Reading a nanobody interface through its substitutions

The starting design is a nanobody of 112 residues that sits across a patch of strands and loops on its target, an Exiguobacterium general stress protein with an FMN-binding split barrel domain. Every structure and outcome here is a computer prediction, and nothing has been measured in an experiment.

The target sequence, which may be one domain of the protein: MTRTEHLEATRILQHLFNASSFVGIDFGSGPNHHLLYFKRDGNESWLSIEGPWYVHSSGPSFNEDEQLHHLVGLRRERVRSVRLTEDNPNLELTFESGSVLFVNGYHEQYESWQAGDARPLGGEHFLLVAMPQGDLAVFAEDDV

The starting nanobody: EVQLVESGGGLVQAGGSLRLSCVASGIALSPIYNAWYRQPPGNERDWVATIIRDKLFFADSVKGRFTVSRDNAKNTLYLQMNSLEPEDTATYYCWDRFGDIWGQGTLVTVSS

The predicted pose of the binder on its target:
Amino acid sequence: MTRTEHLEATRILQHLFNASSFVGIDFGSGPNHHLLYFKRDGNESWLSIEGPWYVHSSGPSFNEDEQLHHLVGLRRERVRSVRLTEDNPNLELTFESGSVLFVNGYHEQYESWQAGDARPLGGEHFLLVAMPQGDLAVFAEDDV
Amino acid sequence: EVQLVESGGGLVQAGGSLRLSCVASGIALSPIYNAWYRQPPGNERDWVATIIRDKLFFADSVKGRFTVSRDNAKNTLYLQMNSLEPEDTATYYCWDRFGDIWGQGTLVTVSS
Repeated sequence: MTRTEHLEATRILQHLFNASSFVGIDFGSGPNHHLLYFKRDGNESWLSIEGPWYVHSSGPSFNEDEQLHHLVGLRRERVRSVRLTEDNPNLELTFESGSVLFVNGYHEQYESWQAGDARPLGGEHFLLVAMPQGDLAVFAEDDV
Repeated sequence: EVQLVESGGGLVQAGGSLRLSCVASGIALSPIYNAWYRQPPGNERDWVATIIRDKLFFADSVKGRFTVSRDNAKNTLYLQMNSLEPEDTATYYCWDRFGDIWGQGTLVTVSS
């Protein structure tokens, strides 16, 4: 991923998530294990997670059930900032409490995460996909 | 009601070609985001290819040999597989973002 592509992807992620509230989670039966919903001023955004993830606050690593408990504990919290790492497309959502949802952007076999805005059938304006093997795909429709 | 149906699999000699189809019913295929996966016998499901609008992404193992296309009028996603190798033997699945659903799969067997 080039520096220009990284900056553009970061700008889109900030547009989707900064100042949004984490308001919902679905447990999927397919490749989508956790689908997270965010709202800001009548707009909705989503983050689908299939790769390794954790919530980092201050403490040791936890098993999966403990991590789900911590994730649910972030409900209704606002996202303070979003960061995308350059080497792999790791995603860090820092919440106003200081807790960080980290999603590892590398998976050899599966797309690790996807993110987008909520739109009627027929098109997201923005879609990002952490592709297998550390690549990042970005779709942005230039509209208003 | 809502389903994806893969077809076009079969037995083929190494070096051969196959074209797989995935037809959606009960839902329109996403015009933006679709993917192909495969599950080799006794192994986990692996990513093969993704199409995002007009951009194509491929696993290294199939790059240059496979391609993807979508016909929105026929509600169909295609996987063209060329220069097939025995390691391509797998059940192939399509996936669609709008339905967040999988097809039932079509088996491809490549004999050496």

Residues are numbered sequentially along each chain, without an antibody numbering scheme.

In the nanobody's CDR1, P31 and I32 rest on target G122 and G123 respectively, and I32 also reaches F139. Y33 hydrogen bonds to target E111 and lies against Q114, L127 and V129. In CDR2, T50 also bonds to E111, and together with I52, R53 and F57 it covers target V129, M131, A137 and F139. In CDR3, R97 leans on target W46 and F98 on L121. Framework residues Y37, R45 and W47 meet the target around Q109 and Y110. Each mutant alters the nanobody and is compared with the working design, the best one so far.

If the working design acquires D100->R, which way does predicted binding move? Downward. D100, in CDR3, only grazes target N32, and with arginine there the model cannot place the nanobody reliably. So faint a contact explains little, though the reversed charge or longer side chain may be a poor fit.

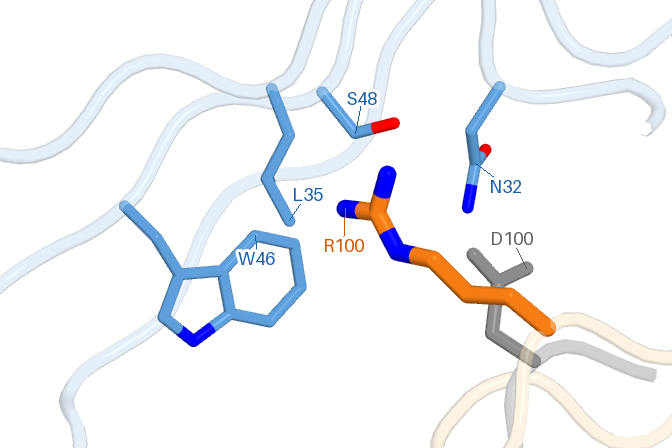
D100->R is overlaid on the earlier pose near target N32, L35, W46 and S48, with the old side chain gray, the new one orange and target residues blue. Each close-up shows one of several predicted models, with close polar atoms joined by dashes; some don't hold up in repeat predictions, and the text doesn't count them.

Would predicted binding suffer with F98->L? No, it holds about steady. Leucine at this CDR3 position rests on target L121 just as phenylalanine does, which suggests that the contact needs a hydrophobic partner but no aromatic ring. With no clear gain, the working design keeps F98.

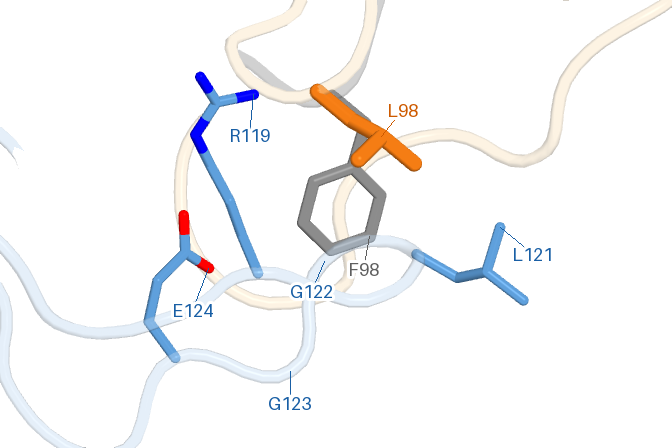
F98->L is shown with target R119, L121, G122, G123 and E124.

Is the F57->L mutant predicted to bind more strongly? No, it appears to bind more weakly. F57 in CDR2 covers target M131 and A137, whereas the mutant has no dependable pose. Leucine is also hydrophobic, so the breadth and flatness of the ring may be what suits this strand surface.

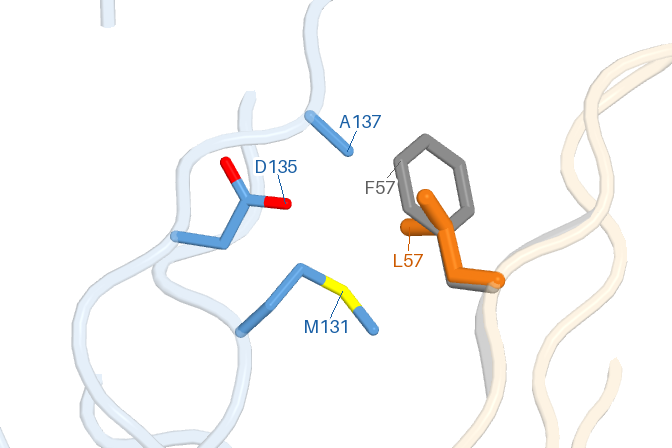
F57->L is overlaid on the earlier pose beside target M131, D135 and A137.

What is the computed verdict on R97->W? Detrimental. R97 in CDR3 lies against target W46, and although two tryptophans could in principle stack, no convincing complex emerges. The substitution gives up both a positive charge and a flexible chain, and either could matter.

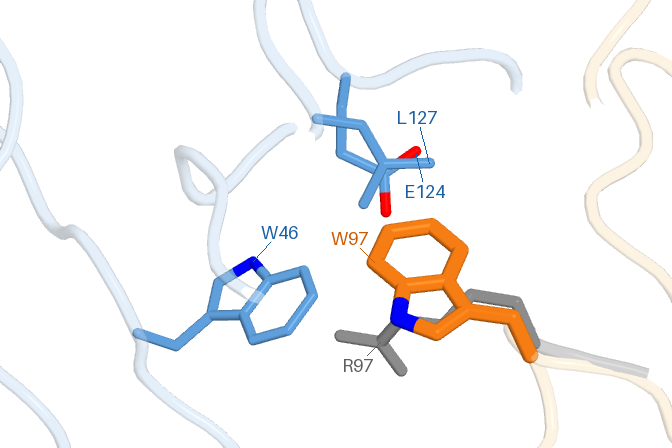
R97->W is overlaid on the earlier pose near target W46, E124 and L127.

What does R97->M do to predicted target engagement? It probably weakens it. Methionine keeps much of arginine's length and flexibility, yet the pose that put this residue against target W46 becomes uncertain. That points toward arginine's charged tip as the useful part.

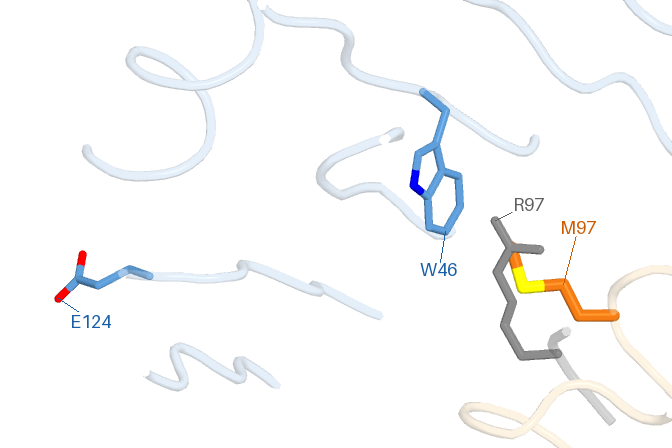
R97->M is shown with target W46 and E124.

Suppose the working design takes R97->L: where does modelled binding go? Down, most likely. Leucine offers target W46 a compact, oily surface in place of arginine, but the model finds no arrangement it trusts. Hydrophobic contact alone seems insufficient here.

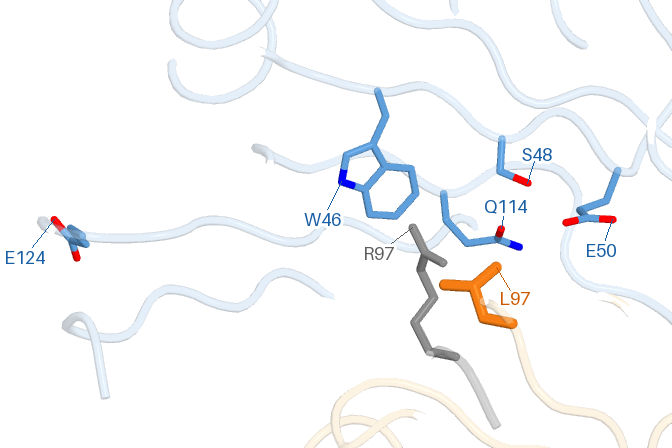
R97->L is shown among target W46, S48, E50, Q114 and E124.

Would R97->I hurt predicted binding? Yes, it would. Isoleucine branches close to the backbone and has neither the reach nor the charge of the arginine lying on target W46. As with leucine, the nanobody's placement is left in doubt.

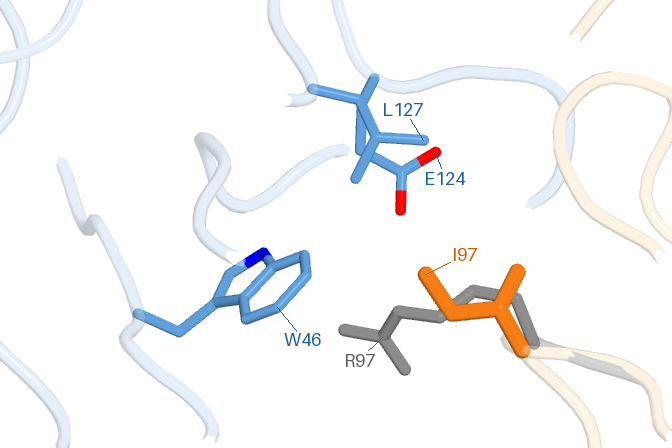
R97->I is overlaid on the earlier pose beside target W46, E124 and L127.

Is the R97->N mutant expected to bind more tightly? No, it looks weaker. Asparagine can donate hydrogen bonds, as arginine can, but it is short and neutral, and no reliable contact replaces the one with target W46. Polarity by itself apparently does not do the job.

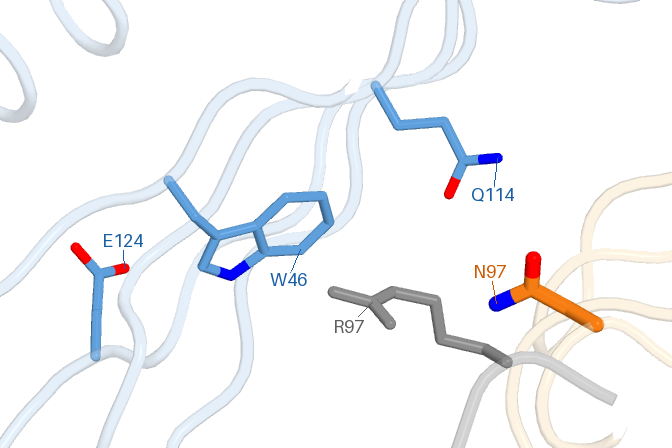
R97->N is shown with target W46, Q114 and E124.

How does the model judge R97->V? Unfavorably. Small, nonpolar valine replaces the arginine beside target W46, and again the complex is poorly defined. Every replacement so far removes the positive charge, a plausible common cause, since a cation can interact favorably with a tryptophan ring and with acidic neighbors.

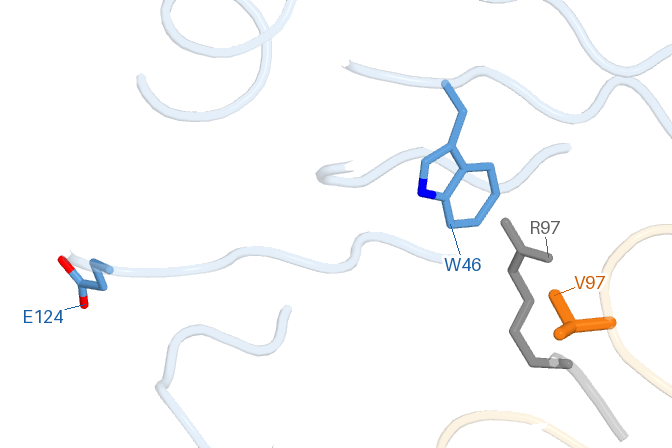
R97->V is shown beside target W46 and E124.

What consequence is predicted for T50->L? Probably weaker engagement. The nanobody's T50, in CDR2, hydrogen bonds to target E111 and touches M131, while the leucine mutant has no trustworthy pose. Leucine lacks the hydroxyl and takes more room, so it may crowd the glutamate while offering it no partner.

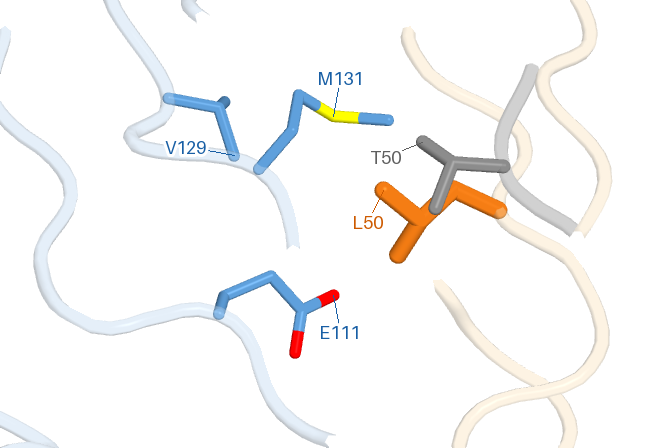
T50->L is shown with target E111, V129 and M131.

With P31->A + D100->A, in which direction does computed binding move? Downward. The nanobody's P31 rests on target G122 and D100 brushes N32, and with both changed the model cannot settle on a placement. Losing proline could loosen CDR1 and losing aspartate removes a charge, but their effects cannot be separated here.

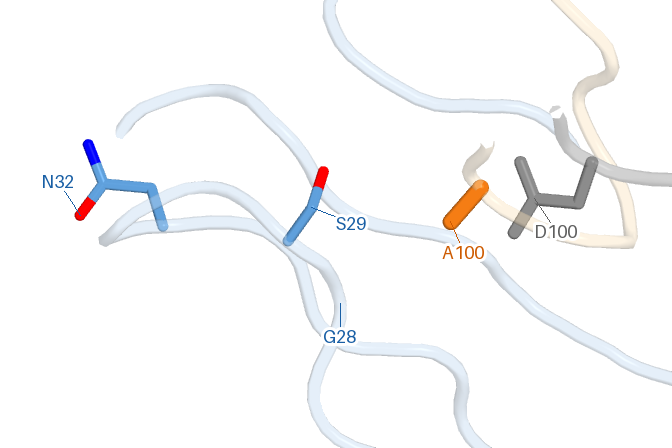
D100->A is shown with target G28, S29 and N32.

Would predicted binding suffer from F57->V + R97->Y? Yes. The ring over target M131 and A137 shrinks to valine, the arginine against W46 becomes a neutral aromatic, and the pose is no longer credible. Both positions have been sensitive individually, so either substitution or both could be responsible.

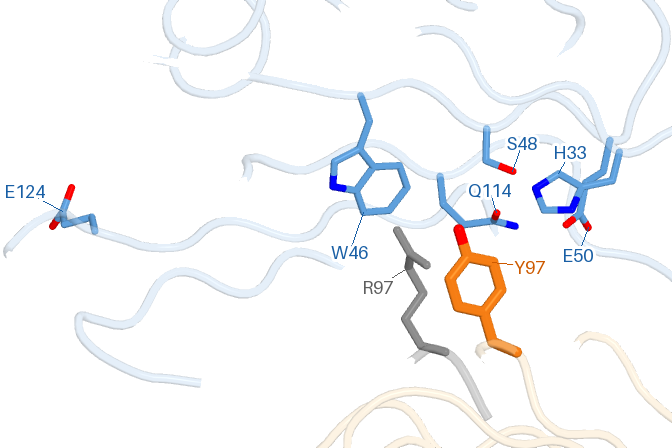
R97->Y is shown among target H33, W46, S48, E50, Q114 and E124.

Is the N34->A mutant predicted to bind more strongly? Yes, far more strongly. Neither asparagine nor alanine at this CDR1 position keeps a lasting contact with the target, so the effect is presumably indirect. Neighboring Y33 gains a hydrogen bond to target Q114, while D100 now rests on G28 and bonds to the backbone of S29. A smaller, nonpolar side chain may let the nanobody's loops settle better. The working design takes on A34.

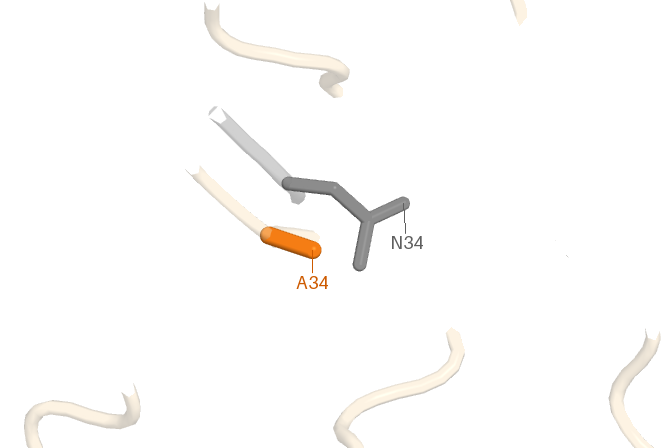
N34->A is shown, with no target residue close enough to draw.

What is the predicted verdict on F58->Y? Detrimental. This CDR2 position makes no consistent target contact with or without the added hydroxyl, but the interface changes elsewhere. Nanobody E44 gains a hydrogen bond to target Q109, R53 to the backbone of E124, and D100 to S29. Meanwhile I32 leaves target F139, Y33 loses its bond to Q114, and W47 loses its backbone pairing with Q109. The losses may outweigh the gains, though the contacts do not reveal how the hydroxyl causes either.

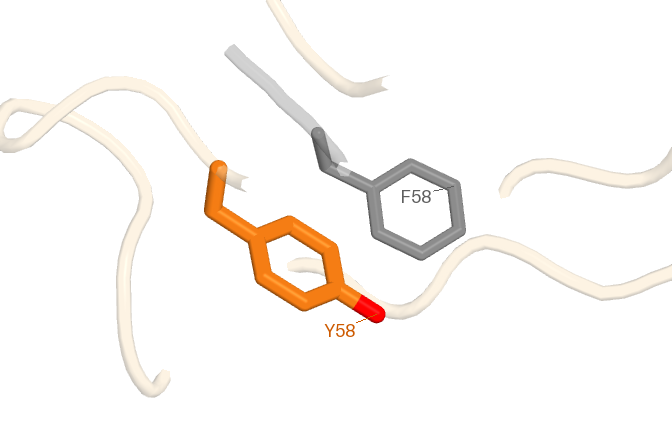
F58->Y is shown, with no target residue near enough to appear.

How should G99->N affect predicted engagement? It probably strengthens it. Position 99 in CDR3 stays out of steady contact, but the pose shifts. Framework Y37 now hydrogen bonds to the backbone of target Q109, and W47 lies against Q109 and bonds to it through its own backbone. In exchange, I32 leaves target F139 and Y33 lets go of Q114. Replacing glycine may restrict the loop in a way that favors this seating. Those CDR1 losses overlap with the previous mutant's, so they cannot alone decide an outcome. N99 joins A34 in the working design.

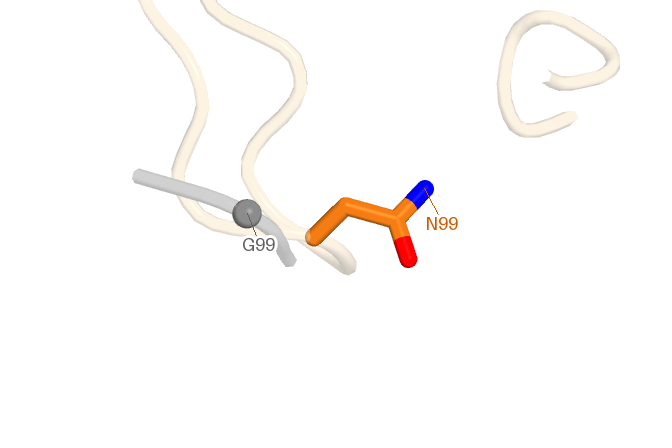
G99->N is shown with the old binder overlaid on the new pose and no target residue within drawing range.

If the working design acquires P31->D + Y33->W, where does predicted binding go? Upward, most likely. By now the nanobody's position 31 has no stable target contact, and aspartate adds none. Y33 bonds to and rests against target E111, and tryptophan keeps both interactions while also covering Q114, L127 and V129. Its ring NH can serve the glutamate as its larger face spreads over the strands. That is an appealing explanation, but neither substitution is tested alone, so the credit belongs to the pair. Both are carried forward.

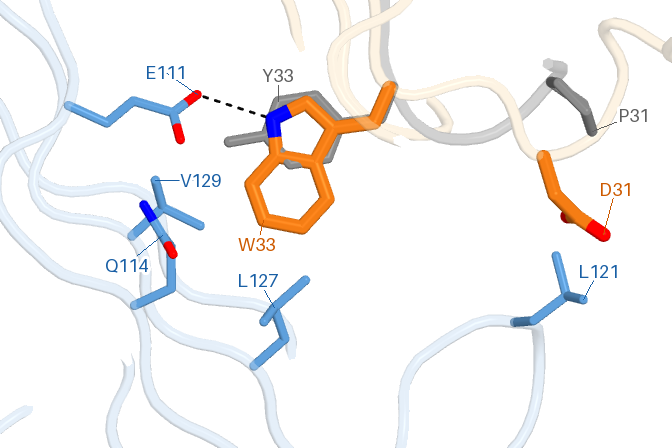
Y33->W and P31->D are shown with target E111, Q114, L121, L127 and V129.

Would R97->W harm predicted binding in this working design? Yes, severely. R97 now forms salt bridges with target E50 and E111, and with tryptophan in its place the model finds no convincing fit. A neutral ring cannot balance those acidic side chains, which supports the idea that the charge matters.

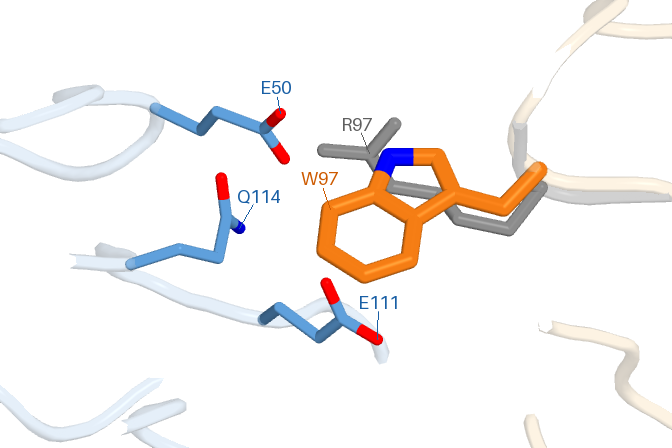
R97->W is overlaid on the earlier pose near target E50, E111 and Q114.

Is the F57->L + R97->F mutant predicted to bind more strongly? No, it appears far weaker, and the nanobody adopts a different pose. Where F57 covers target M131 and A137, L57 sits on D65, L68 and H69. Where R97 pairs with target E50 and E111, F97 lies on H69, V72 and G73. These new contacts seem to be poor compensation for leaving the original site, though the blame cannot be divided between the substitutions.

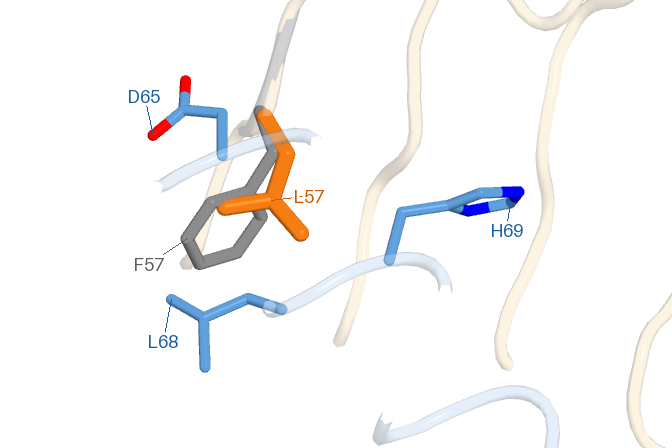
F57->L is shown near target D65, L68 and H69, with the old binder overlaid on the new pose.

The best design overall carries P31->D + Y33->W + N34->A + G99->N. It is predicted to bind far better than the starting nanobody, and its interface is modelled with confidence.

Its sequence: EVQLVESGGGLVQAGGSLRLSCVASGIALSDIWAAWYRQPPGNERDWVATIIRDKLFFADSVKGRFTVSRDNAKNTLYLQMNSLEPEDTATYYCWDRFNDIWGQGTLVTVSS

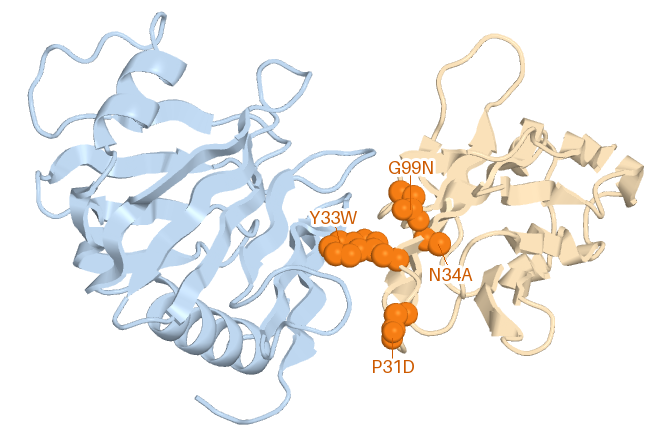
The final complex has the target in pale blue and the binder in pale orange, with side chains that differ from the start as orange spheres.

For this target, the predictions favor a long, positively charged side chain at nanobody position 97, where arginine pairs with target E50 and E111. They favor a broad aromatic hydrogen bond donor at 33, where tryptophan, introduced together with D31, bonds to E111 and covers Q114, L127 and V129. The target's hydrophobic strands are met by small T50 and aromatic F57 at M131, and by I52 at V129 and F139. Position 98 needs a hydrophobic partner for target L121, and in the starting design leucine serves about as well as phenylalanine.

Around this core, nanobody Y37, D46 and W47 hydrogen bond to target Q109, R53 pairs with E124, K55 bonds to the backbone of V138, and D60 bonds through its backbone to Q133, although none of these positions is tested by substitution. Away from direct contact, the predictions prefer alanine at 34, asparagine at 99 and phenylalanine over tyrosine at 58, a reminder that residues shaping the loops deserve attention too. They discourage neutral replacements at 97, a smaller aliphatic side chain at 57, leucine at 50 and arginine at 100.